Biochemist: A leucine on one of the target's helices, with glutamates around it, stands out at this site. The target is Pli0013, a protein from Bacillota, or possibly one domain of it: MKIFIAGPRAIKALNGNVKKRIENIINQNFNIIVGDANGVDKQVQQFCFEHQYTSVTVFASNGKARNNVGEWEVNNVEVDPTVKGFDFYAAKDLAMVKSADYGFMIWNGKSKGTLNNIYNLVKLNKRVLVYLTITKEFYVIKSLEEIELLKSEPLFLNKSVNKEPDFEQIKLF

The starting binder, our first reference, is a nanobody: EVQLVESGGGLVQTGDSLRLSCAASGSVGSLRNAAWFRQAPGKQRELVARVSALGSTRYADFAKVRFTISRDTAKQTVYLQMSSLRPEDTAVYYCAVQFLPSFYWGQGTQVTVSS

Predicted starting complex, target first:
Amino acid sequence: MKIFIAGPRAIKALNGNVKKRIENIINQNFNIIVGDANGVDKQVQQFCFEHQYTSVTVFASNGKARNNVGEWEVNNVEVDPTVKGFDFYAAKDLAMVKSADYGFMIWNGKSKGTLNNIYNLVKLNKRVLVYLTITKEFYVIKSLEEIELLKSEPLFLNKSVNKEPDFEQIKLF
Amino acid sequence: EVQLVESGGGLVQTGDSLRLSCAASGSVGSLRNAAWFRQAPGKQRELVARVSALGSTRYADFAKVRFTISRDTAKQTVYLQMSSLRPEDTAVYYCAVQFLPSFYWGQGTQVTVSS
């Protein structure tokens, strides 16, 4: 069982709810697939290292991993050197999506990269566990329709994508 | 295990109204996000209407004027009031409801609008 764990670069520490869920993955001896970026990727790597966990594969683009805290196996994704920006990192993310059986995404409600991972997993009929930092809740997402429903959470700043309610008090009914 | 019972579909004429119901049972939590989707023959499933946990609503353009989503939290039931029905509204209508962490789907109810 291979679990793709990812999230935005802006998150510098994993909270207790996320850590407990990663401990459950470790205790079940599942393989963890993780990127080499700062933020969530590095924090997941550090947590696995602190647990002396060996069933980790770090994905990197075009050479050495930027972060490989536990000196784990590296899967090197070849990306055309002329590809830059979002598309460069998206190629590595897609390779992880294809390799995984399930996703675990830590999402701040804003990161396009994390949202793209969620979309790509469900397009391949793979389940995604989403921890949404703004609601502090876990969500099991299995389809595109469920992503659209997730974006309707009241504290979500997705109103510009779906509808434009003011930031004033949300009325019940 | 959560179970959804959809009702209120059927055969109607152009211009008629219908009220679809989706009752949830077996839940241990609060009904949160809810929605109605529909799927016509040969087409992809599409959103009709949704309501968030705090009551914010959103409608597809075709539904904006003619359809109203609501819920009764005491009965854990979601409704779709459909008015001024047209033949192009003919589809299987599916409810979706959220009881954290998951979404649950009804089996669908047929709505057929004759010209």

How do they meet?

Structural biologist: Numbering each chain sequentially, that leucine is L149, and the binder's A35, F37, R50 and F103 gather around it. In CDR3, L100 lies against the target's E137 and Y139, while P101 forms a backbone hydrogen bond with the target's strand at V140. Every structure and outcome here is computed, not measured.

Biochemist: In the first trial, is S52Y/P101I a predicted upgrade for binding?

Structural biologist: No, it's a large downgrade. Binder S52 had no stable contact, but P101 paired with the target's V140. Proline restricts the backbone, so isoleucine might loosen that loop, although the variant has no reliable pose to show which mutation matters.

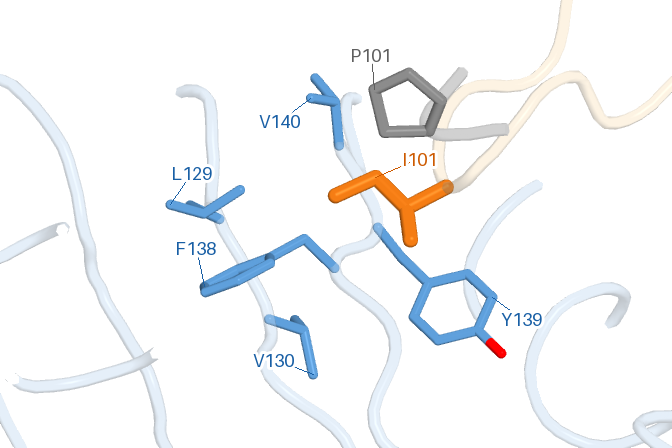
P101I overlaid on the reference pose near the target's F138, Y139 and V140, with the old side chain gray, the new one orange and target residues blue. Only one of the repeated predictions is pictured each time, with dashes for its possible hydrogen bonds; the text follows the consensus of the predictions, so the two can differ.

Biochemist: What happens to predicted binding with A35F/R58Y?

Structural biologist: It gets much weaker. Binder F35 still touches the target's L149 and Y58 finds its F156, but the nanobody shifts, losing N33's hydrogen bond to E153 and R50's packing on L149. A ring in place of alanine may crowd that leucine's surroundings.

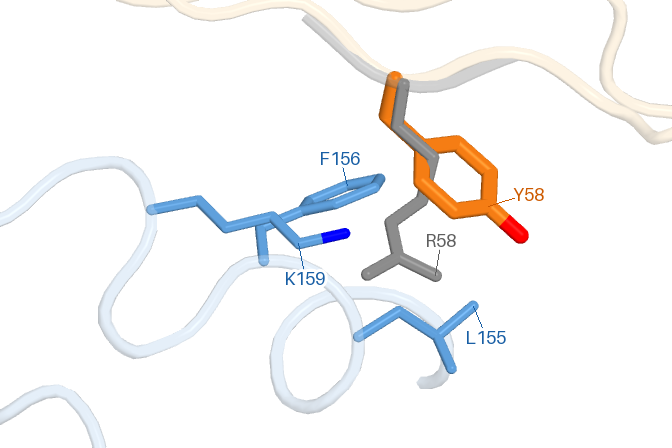
R58Y beside the target's L155, F156 and K159.

Biochemist: True or false: with G55D/R58K/P101F, the binder is predicted to bind less well than the reference.

Structural biologist: True, far less well. Binder D55 and K58 make no lasting contact. The nanobody sits differently, with F101 against the target's I3, I25, F104 and L129 instead of paired with V140. Those hydrophobic contacts apparently cannot replace the original arrangement.

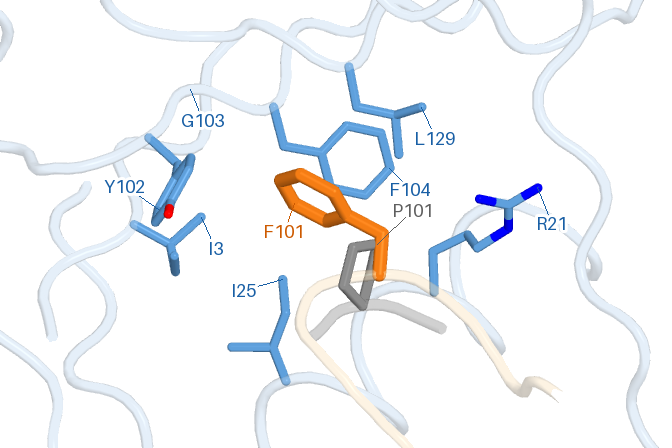
P101F among the target's I3, I25, F104 and L129.

Biochemist: Explain what N33D/G55S/L100F does to predicted binding.

Structural biologist: It impairs it severely, and no dependable pose emerges. Binder N33 hydrogen-bonded to the target's E153, so aspartate there could bring like charges together. The separate effects of G55S and L100F are unknown.

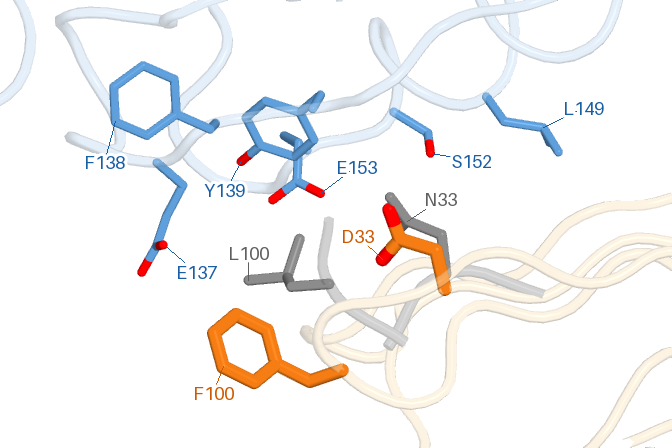
L100F and N33D overlaid on the reference pose near the target's E137, Y139 and E153.

Biochemist: Is L54F/F103I an upgrade in the predictions?

Structural biologist: No, it's a downgrade. Binder F103 covered the target's I141, E146 and L149. In a different pose, position 54, previously unengaged, puts its new ring on that patch, while I103 moves to the target's L155 and F156. The patch seems to attract an aromatic ring, even from another loop.

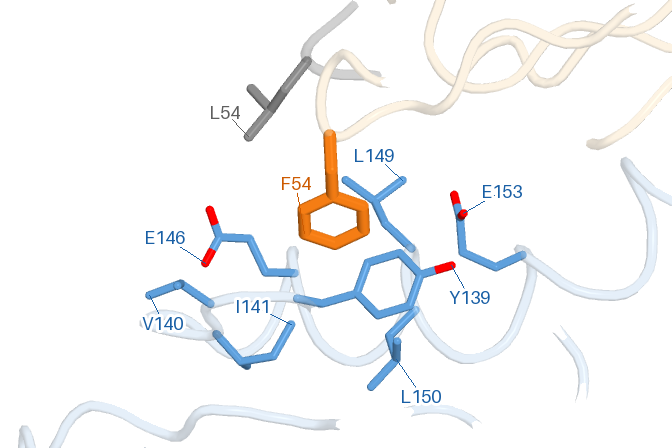
L54F against the target's Y139, I141, E146 and L149.

Biochemist: What happens to modelled binding if we go with L54F/A96D/P101L?

Structural biologist: It weakens sharply, leaving no trustworthy pose. Binder A96 only grazed the target's L149, and aspartate would place a charge beside that hydrophobic side chain. Losing the proline opposite the target's V140 could also contribute.

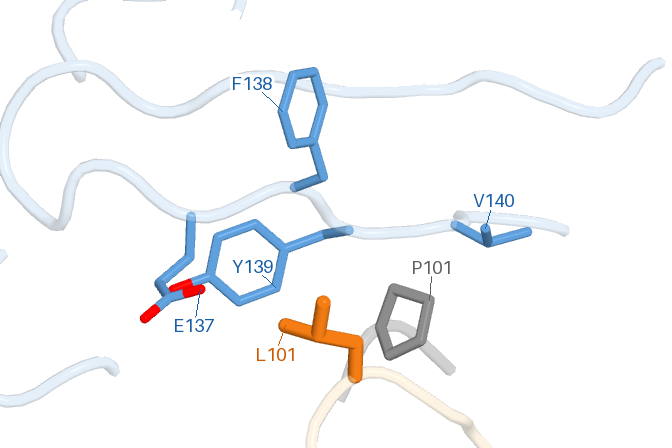
P101L overlaid on the reference pose near the target's F138, Y139 and V140.

Biochemist: True or false: S56N/L100Y is expected to bind less well than the reference.

Structural biologist: False; it's predicted to bind far better, and becomes the reference. Where leucine touched the target's E137 and Y139, Y100 contacts E137, F138 and P165 and hydrogen-bonds to the F138 backbone. Tyrosine offers both a broad ring and a polar tip. Position 56 gains contact with the target's F156, and the pose shifts, letting binder R32 and R50 form salt bridges with E137 and E153. The two mutations share the credit.

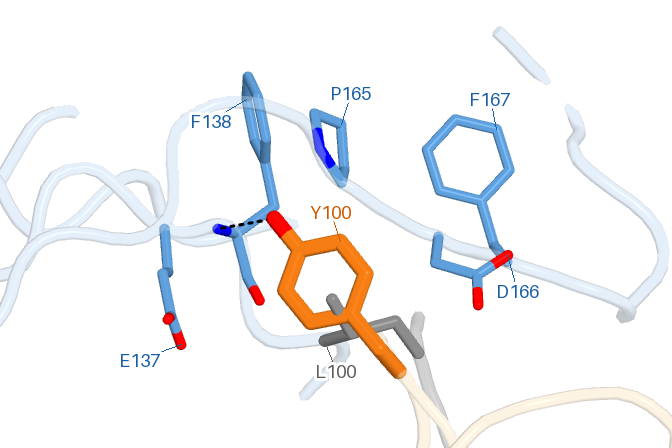
L100Y beside the target's E137, F138 and P165.

Biochemist: Explain the predicted effect of S27N/Y100I on binding.

Structural biologist: It impairs binding greatly. Binder position 27 has no steady partner before or after, while I100 gives up the tyrosine's packing and its hydrogen bond to the target's F138. That suggests a shorter, purely hydrophobic side chain cannot do the same job.

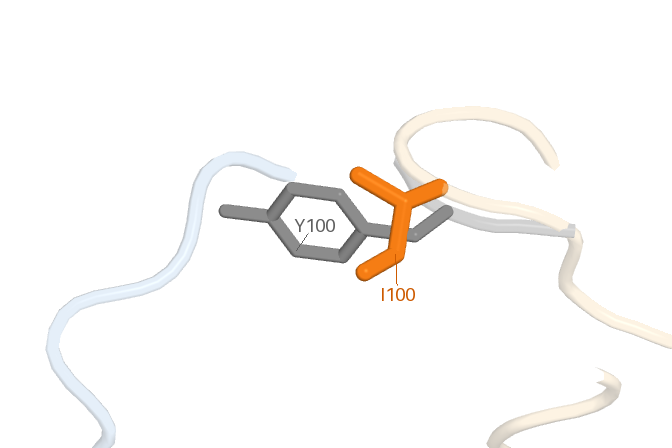
Y100I, with no target residue near enough to be drawn.

Biochemist: Is R58M/Y100K/Y104N a computed upgrade over the reference?

Structural biologist: No, it's a steep downgrade. Binder K100 forms a salt bridge with the target's E137 but loses F138 and P165. M58 keeps the target's F156 and trades L155 for S152, while position 104 stays unengaged. A charge pair seems a poor substitute for the ring's packing.

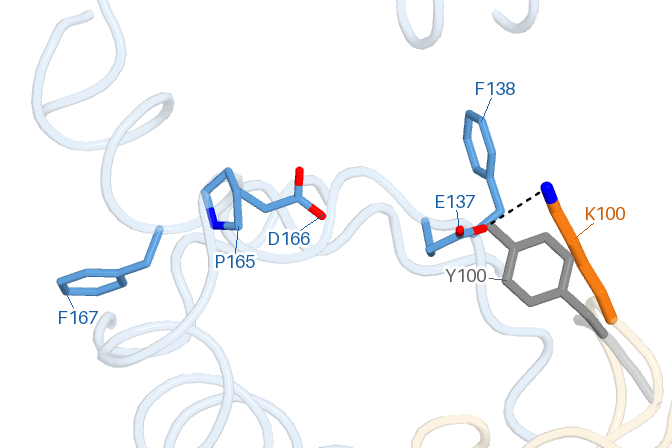
Y100K near the target's E137, F138 and P165.

Biochemist: What happens to predicted binding with G29S/N33M/P101E?

Structural biologist: It improves, and this becomes the reference. Binder E101 keeps proline's backbone bond to the target's V140 and adds a salt bridge with R21, so strand pairing doesn't require proline. M33 exchanges a hydrogen bond for packing on the target's L149 and E153, and S29 just brushes P165. As the pose adjusts, binder R50 loses its salt bridge and Y100 settles against the target's K163 to P165, Q169 and K171. No single mutation can claim the gain.

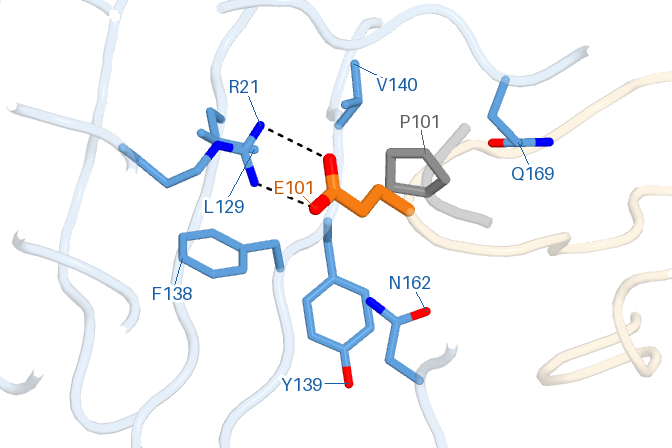
P101E near the target's R21, F138 and V140.

Biochemist: True or false: with A53S/Q98E/F99I, modelled binding falls below the reference.

Structural biologist: True, by a wide margin. Binder positions 53 and 99 lose only marginal contacts, and E98 touches the target's Y139 as glutamine did. The pose shifts, breaking binder R50's hydrogen bond to the S152 backbone. Negative charge near an acidic surface may be responsible, but the contacts don't settle it.

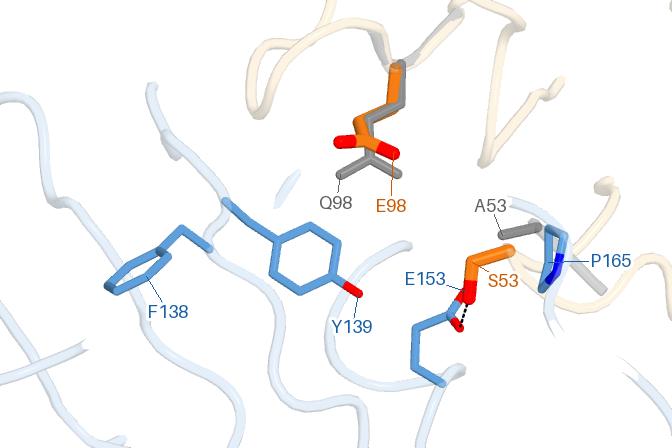
Q98E and A53S near the target's Y139, E153 and P165.

Biochemist: Explain what A96W/F103N is expected to do to binding.

Structural biologist: It impairs it badly, with no credible pose. Binder F103 packed on the target's E146 and L149, and asparagine offers little hydrophobic surface for that. Tryptophan may also be too bulky where A96 sat at the edge of the same leucine.

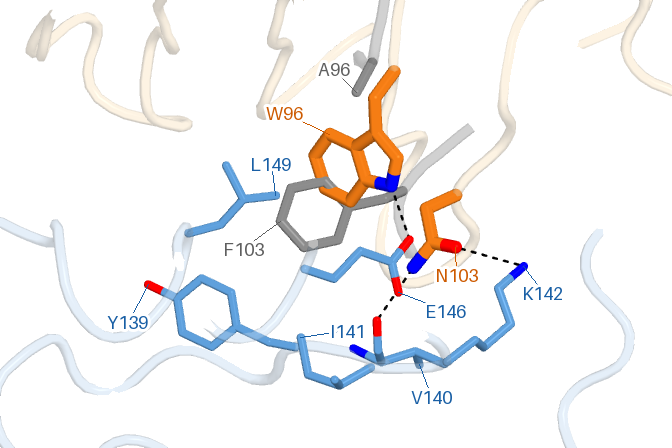
F103N and A96W near the target's K142, E146 and L149.

Biochemist: Is L54P/Y100F/E101Q a predicted upgrade?

Structural biologist: No, it's a major downgrade. Binder Q101 keeps the backbone bond to the target's V140 but, being neutral, loses the salt bridge with R21. F100, lacking only the hydroxyl, holds no steady contact, and P54 lets go of the target's L157. Both the charge and the hydroxyl may matter, though the proline confounds that reading.

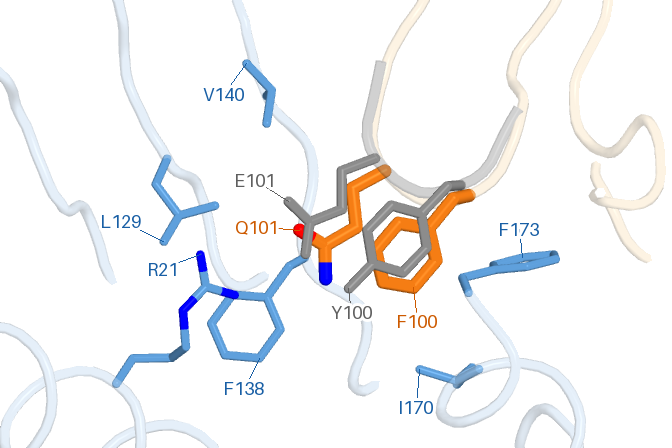
Y100F and E101Q near the target's R21, F138 and V140.

Biochemist: What happens to computed binding if we go with E101L/F103S?

Structural biologist: It gets far weaker, and the pose becomes uncertain. Leucine cannot form binder E101's salt bridge with the target's R21, and serine cannot cover L149 as F103 did. Either loss might be enough.

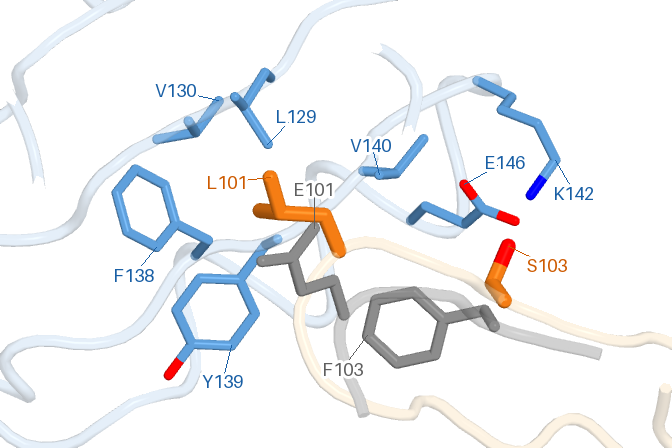
E101L and F103S overlaid on the reference pose near the target's F138, V140, E146 and L149.

Biochemist: True or false: Y100S/F103V is predicted to bind less well than the reference.

Structural biologist: True, much less well. Binder V103 preserves the backbone bond to the target's K142 and still touches E146 and L149. S100, however, reaches only the target's D166, giving up the tyrosine's broad contact with that loop. This points toward position 100, although valine's smaller surface could also cost something.

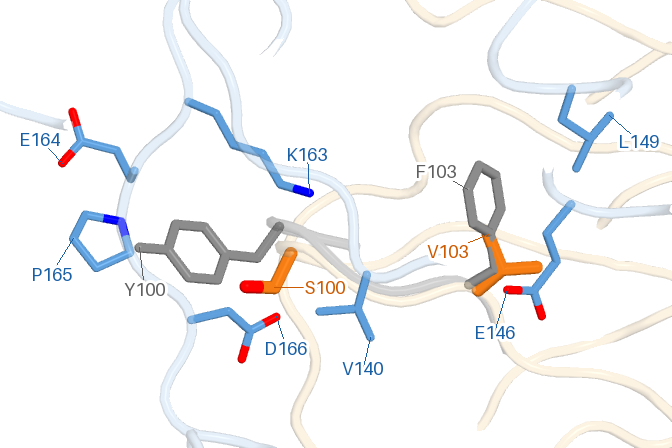
F103V and Y100S near the target's E146, L149, P165 and D166.

Biochemist: Which design comes out best overall?

Structural biologist: The one carrying S56N/L100Y and G29S/N33M/P101E. It has a confidently modelled interface and is predicted to bind far better than the start: EVQLVESGGGLVQTGDSLRLSCAASGSVSSLRMAAWFRQAPGKQRELVARVSALGNTRYADFAKVRFTISRDTAKQTVYLQMSSLRPEDTAVYYCAVQFYESFYWGQGTQVTVSS

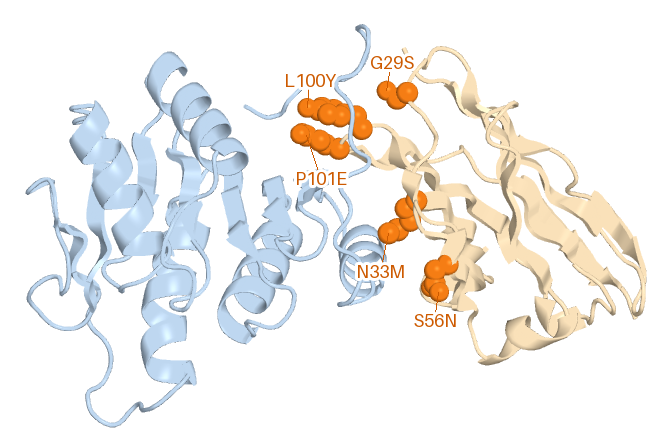
The final complex, with the target pale blue, the binder pale orange and side chains differing from the start as orange spheres.

Biochemist: So what does this target want from a binder?

Structural biologist: The predictions favor a CDR3 paired with the target's backbone at V140 and K142. They favor tyrosine at binder position 100, lying along the target's loop around P165, glutamate at 101 facing its R21, and phenylalanine at 103 over its E146 and L149. Binder M33, A35, F37 and R50 complete the cover around that leucine, with R50 hydrogen-bonding to the target's S152 and framework W105 to its E146.

They disfavor bulk at binder positions 35 and 96, acids at 33, 96 and 98, large hydrophobic side chains at 101, and replacing either Y100 or F103. Since every trial combines mutations, each of these preferences remains an inference.